# Side-chain replacements in a minibinder against a bacterial lysozyme inhibitor domain

The starting design was a 90-residue minibinder with three helices and a long loop between the second and third. It was modelled against a bacterial C-type lysozyme inhibitor domain-containing protein, where it sat across several loops and their adjoining strands.

Target sequence: MLKTIPILLAFGLISGPALAAQMEMSCENPRREYLATFDETTNTFKVQAEGADSFYIIKRIEDDGNGLILRGKTIKGGPDFAAYLGAKKRIEFIDGGEVIQTDPCK

Starting binder sequence: MEEEIKKIRRENYKLIEKIDEIIIKVKELVKDPESRKIYESLRRRAFPAFPPNFGPEFSDEEVLEKLKEYKKELEEIKKELEELKKKLEQ

Backbone model:
Amino acid sequence: MLKTIPILLAFGLISGPALAAQMEMSCENPRREYLATFDETTNTFKVQAEGADSFYIIKRIEDDGNGLILRGKTIKGGPDFAAYLGAKKRIEFIDGGEVIQTDPCK
Amino acid sequence: MEEEIKKIRRENYKLIEKIDEIIIKVKELVKDPESRKIYESLRRRAFPAFPPNFGPEFSDEEVLEKLKEYKKELEEIKKELEELKKKLEQ
């Protein structure tokens, strides 16, 4: 009985207010401006650009003292990412362990 | 198949890097409304804001084909941006 309660919490209905659970950044590169949203309740990282939404796969969440860092994969065939949600907001894209692109965010 | 995907992915990253360098320079040169319209159209064609997204349902062969299609589009965008830059520098 009590062990099934964590499953209900996974649906987010018990987690409380959505305002505390979402962190949104406005990001850019020379080609596009976009929104990136971390939803802590659903453990999702969404990137919204003109005409398309994308969901990245979060593998780890770290806190380096300056804020949260999300690490994971963008999509099949794409790079890894590291999203910095703290004071120096940015998203790094990583291929073969090398940062290949950094998008500043605010 | 993994090596082919990795190779073309890296070629696309190099193309994107060059496109971004050109975009930064052209942004400073674009003064008139018509040139701005062309510039914004080319910038938008470099969609998505990250490298292309593919869902988990795509096979390695399908991913490779999509990356090749993307490479052709990036080459065309780069060419058109270079032509615009040259025109604006005259």

On binder helix 1, Arg9 and Arg10 formed salt bridges with target Asp95, Tyr13 lay against target Pro79, Asp95 and Ile100, and Asp20 paired with target Arg31. On helix 2, Arg43 hydrogen-bonded to the backbone of target Pro30 and Arg31. The binder's long loop reached target Ile75, Lys76 and Phe93, and helix 3 also met Lys76. All structures here were predicted, and every verdict on binding was computed from them rather than measured.

Each mutant was compared with the working design, the best found up to that point. Replacements always refer to binder residues.

1. Arg9→Glu, in helix 1, ranked better than the start and became the working design. Arginine had touched target Gly78 and paired with Asp95, whereas glutamate rested against target Gly77. Binder Lys6 now paired with Asp95, and binder Arg10 packed against it. The replacement may have relieved crowding among positive side chains around one carboxylate, although distant contacts changed too.

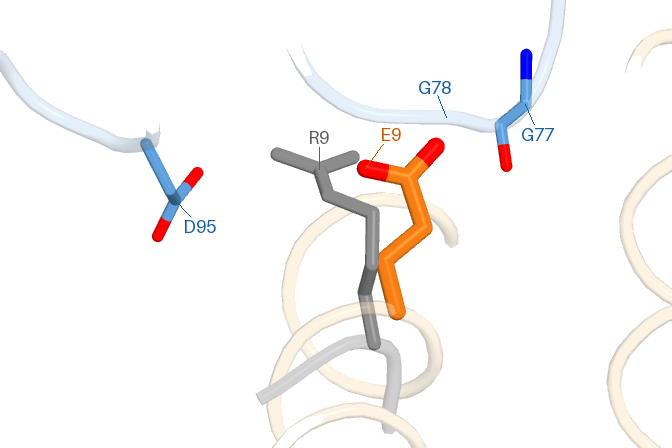
Arg9→Glu, with the old side chain in gray, the new one in orange, and target Gly77, Gly78 and Asp95 in blue. Only one of the repeated predictions is pictured each time, with dashes for its possible hydrogen bonds; the description keeps to bonds found in a majority of the models.

2. Arg10→Lys, in helix 1, left predicted binding essentially unchanged and was not kept. Lysine preserved the salt bridge to target Asp95 but not arginine's packing against it, and binder Lys6 lost its own bridge. Neither lost contact seemed to contribute much.

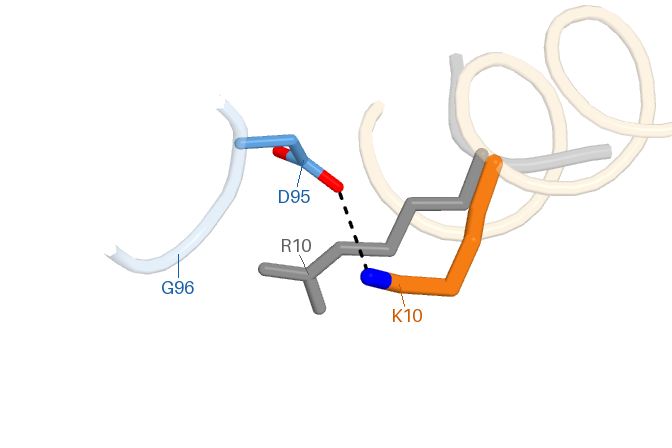
Arg10→Lys, with target Asp95 and Gly96.

3. Gly55→Trp, in the long loop, ranked far worse and was discarded. Glycine had only grazed target Ile75 and Lys76, and tryptophan found no stable partner. The binder shifted, separating its Tyr13 from target Asp95 and costing its Asn53 contacts with target Thr74 and the Ile75 backbone. Glycine probably allowed a loop shape that a bulky residue could not adopt.

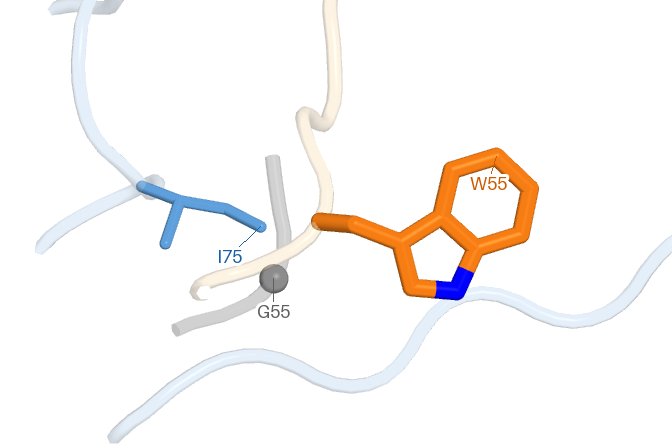
Gly55→Trp, with target Ile75.

4. For Glu9→Ser, in helix 1, the predicted effect was negative, so glutamate stayed. The shorter serine scarcely reached target Gly77 and Gly78, and binder Lys6 and Tyr13 lost their contacts with target Asp95. Since serine also lacked a positive charge, glutamate apparently offered something beyond the removal of arginine, perhaps its reach or its negative charge.

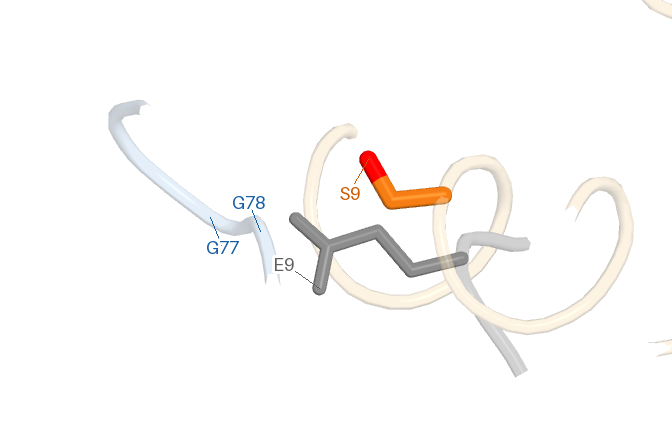
Glu9→Ser, with target Gly77 and Gly78.

5. Arg44→Lys, in helix 2, ranked about level with the working design and was not adopted. The salt bridge to target Glu50 gave way to marginal contact with Glu50 and Arg32. That ion pair appeared dispensable, as is common when water competes for the charges.

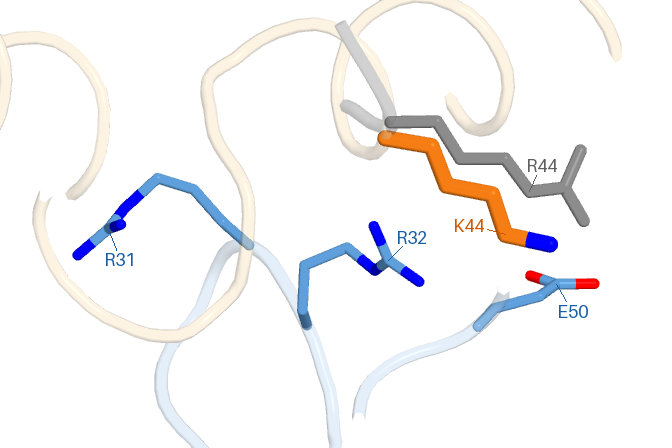
Arg44→Lys, with target Arg31, Arg32 and Glu50.

6. Asp20→Met, in helix 1, was computed to be strongly unfavorable and was rejected. Aspartate had nestled against target Pro30 and Arg31 and formed a salt bridge with the arginine. The mutant could not be placed reliably on the target, so its contacts were unknown. Loss of the charge pair, which neutral methionine could not supply, was a plausible cause.

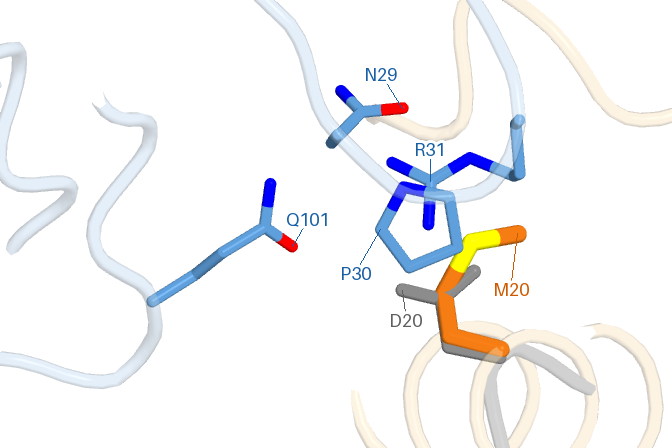
Asp20→Met laid onto the earlier design's pose, with target Asn29, Pro30, Arg31 and Gln101.

7. Ile24→Arg, in helix 1, made no clear difference to the ranking, and isoleucine remained. Both side chains lay against target Pro30, arginine presumably through its hydrocarbon segment. Binder Phe50 and Asn53 lost their packing against target Phe81 and Ile75, respectively, at no evident cost.

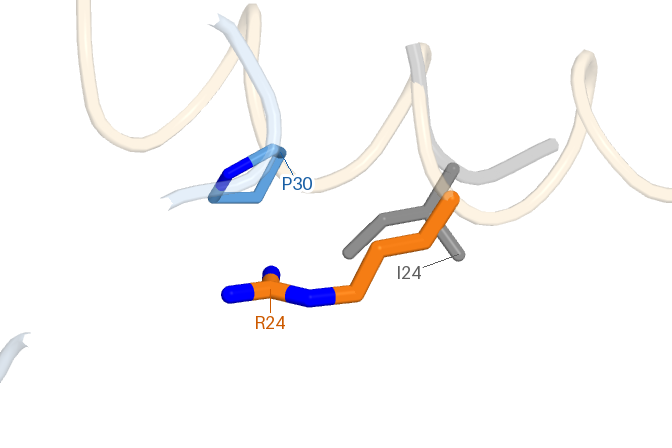
Ile24→Arg, with target Pro30.

8. With Arg10→Ala, in helix 1, predicted binding was about the same, and the working design stood. Alanine hardly touched target Asp95, and the salt bridges from binder positions 6 and 10 both disappeared. Together with the lysine mutant, this suggested that charge pairing with Asp95 was optional.

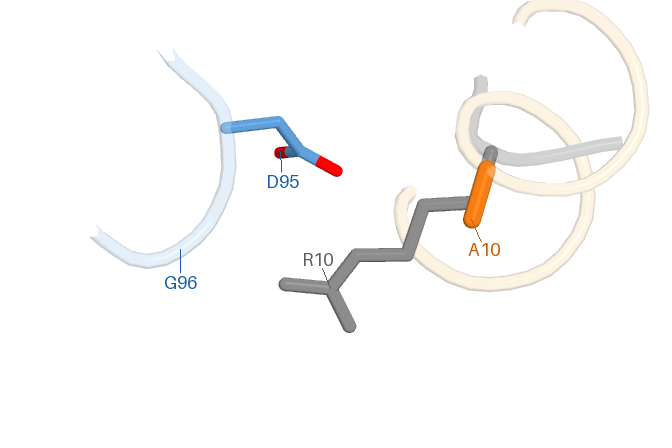
Arg10→Ala, with target Asp95 and Gly96.

9. Leu67→Lys, in helix 3, ranked lower and was dropped. Leucine had only brushed target Gly77, and lysine made similarly faint contact with target Ile75 and Lys76. Contacts rearranged elsewhere, with binder Lys6 and Tyr13 both losing target Asp95. Lysine may have disturbed packing between the binder's helices or been repelled by Lys76, but the contacts did not settle the cause.

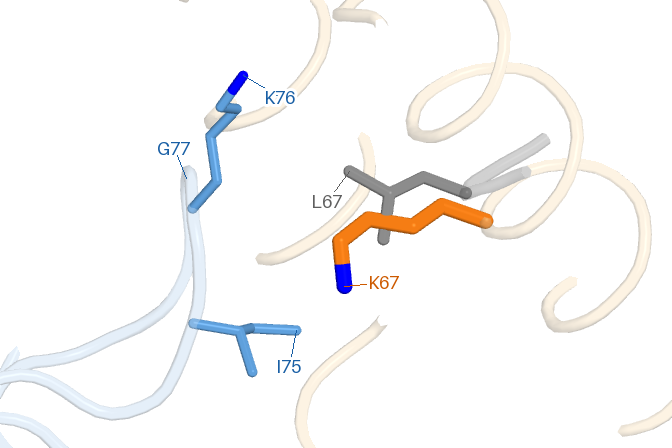
Leu67→Lys, with target Ile75, Lys76 and Gly77.

10. Pro56→Lys, in the long loop, reduced predicted binding, so proline was retained. Its light touch on target Ile75 and Lys76 was lost, and lysine made no lasting contact. Binder Tyr13 and Asn53 lost the same contacts as in the Gly55 mutant, while binder Glu9 came close to the like-charged target Asp95. The rigid proline ring probably helped to position the loop.

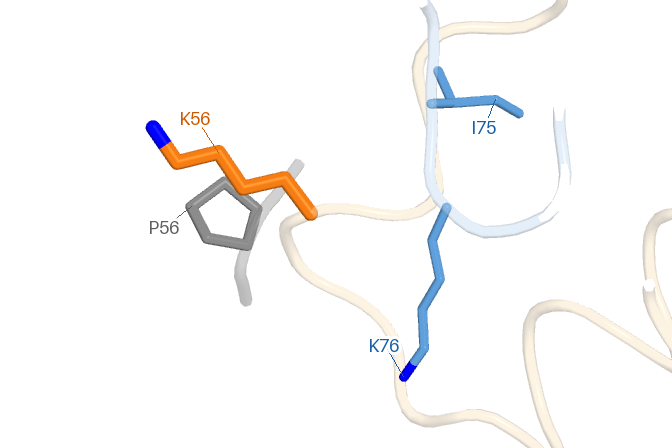
Pro56→Lys, with target Ile75 and Lys76.

11. Pro52→Gly, also in the long loop, was computed to be favorable and joined Glu9 in the working design. Both residues only skimmed the target around Thr74, Gly77 and Gly78. Binder Pro56, however, now packed against target Ile75, while binder Ala49 left target Tyr34 and binder Phe50 left target Phe81 and Ile91. The gain may have come from backbone freedom that let the loop settle differently.

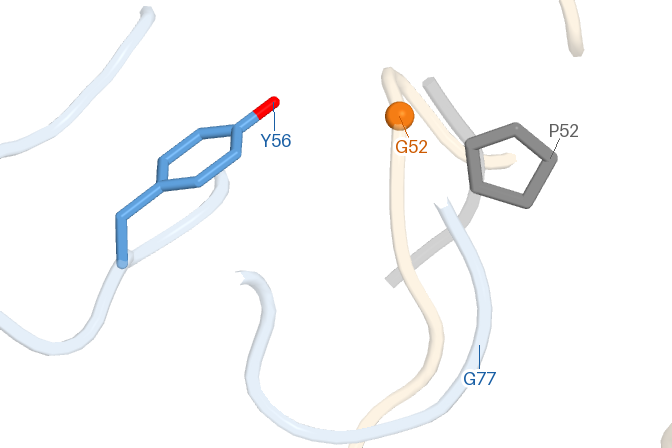
Pro52→Gly, with target Tyr56 and Gly77.

12. The predicted effect of Ile24→Met, in helix 1, was neutral, and it was not carried forward. Methionine met target Pro30 just as isoleucine and arginine had, suggesting that various side chains with enough hydrocarbon could serve there.

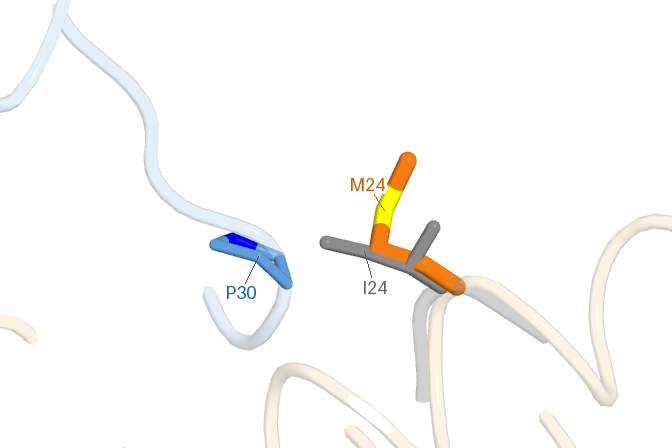
Ile24→Met, with target Pro30.

13. Phe47→Ala, in helix 2, improved predicted binding and entered the working design. Although phenylalanine had packed against target Arg32 and Ala49 at the start, by this stage it made only glancing contact with Arg32. Alanine fitted against both target Arg31 and Arg32. Removing the ring probably let the helix sit more snugly against these arginines.

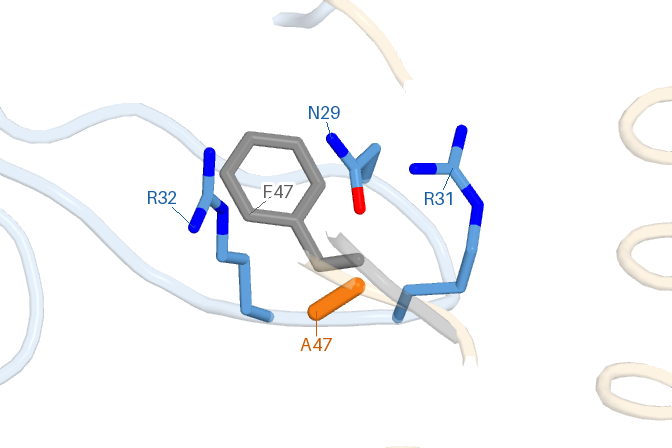
Phe47→Ala, with target Asn29, Arg31 and Arg32.

14. Tyr13→Trp, in helix 1, ranked worse and was set aside. Tryptophan kept contact with target Pro79 and Ile100 and added Phe93 and Gln101, but gave up Asp95. Binder Lys6 lost its salt bridge, and binder Pro51 and Phe54 no longer packed against target Pro79 and Lys76, respectively. The larger ring seemed to gain its contacts at the expense of the binder's loop.

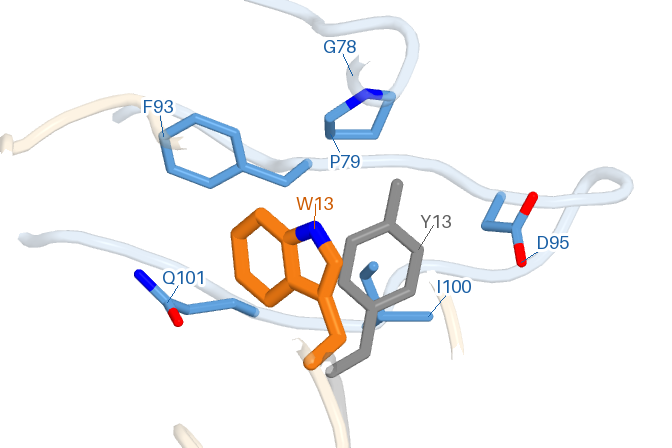
Tyr13→Trp, with target Gly78, Pro79, Phe93, Asp95, Ile100 and Gln101.

15. Phe50→Trp, in the long loop, left the ranking much as it was, and phenylalanine stayed. Either ring lay against target Pro79, Phe93, Ile100 and Gln101. Tryptophan also reached target Arg31, so this largely nonpolar patch appeared to accept the extra bulk without rewarding it.

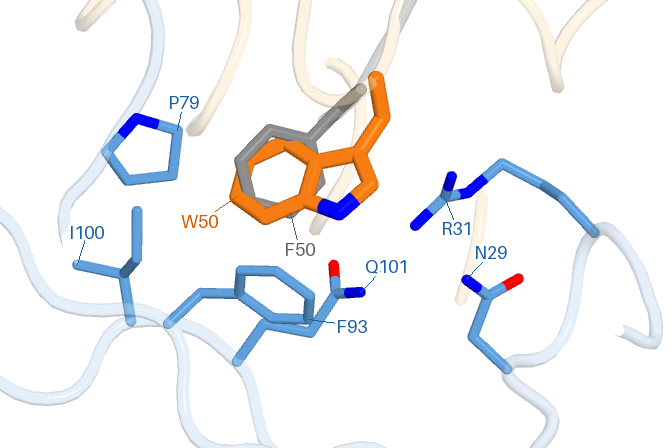
Phe50→Trp, with target Asn29, Arg31, Pro79, Phe93, Ile100 and Gln101.

16. Phe58→Tyr, in the long loop, was computed to be neutral and was not kept. Both residues hydrogen-bonded to target Lys76 through their own backbone, which probably explained why a hydroxyl on the ring added little.

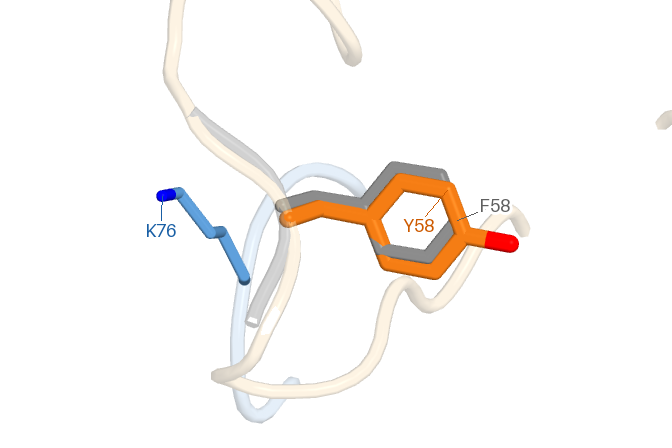
Phe58→Tyr, with target Lys76.

The best design overall was mutant 13, which carried Arg9→Glu, Pro52→Gly and Phe47→Ala. It ranked far better than the start, and its interface was predicted with confidence.

Final binder sequence: MEEEIKKIERENYKLIEKIDEIIIKVKELVKDPESRKIYESLRRRAAPAFPGNFGPEFSDEEVLEKLKEYKKELEEIKKELEELKKKLEQ

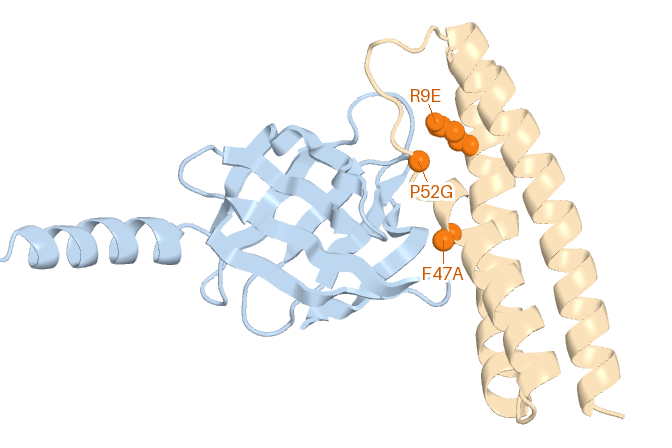
The final complex, with the target in pale blue, the binder in pale orange and the side chains that differ from the start as orange spheres.

Around target Pro30, Arg31 and Arg32, the predictions favored aspartate at binder position 20 to pair with Arg31, and a small side chain at 47. Binder Arg43 supplied hydrogen bonds to the target backbone there, although it was never varied. On the patch around target Pro79 and Ile100, they favored aromatic binder residues: tyrosine over tryptophan at 13, and either phenylalanine or tryptophan at 50. Packing between position 13 and target Asp95 was lost in every lower-ranked mutant that could be placed, making its loss a warning sign though not a proven cause.

Along the target loop from Thr74 to Pro79, the predictions favored binder Glu9, which in the final model hydrogen-bonded to the Gly78 backbone, and a binder loop with Gly52, Gly55 and Pro56. Binder positions 10, 24, 44 and 58 tolerated the replacements tried. The changes to avoid, by these predictions, were above all exchanging Asp20 for a nonpolar residue and adding bulk at 55, followed by lysine at 56 or 67, tryptophan at 13, and serine or arginine at 9.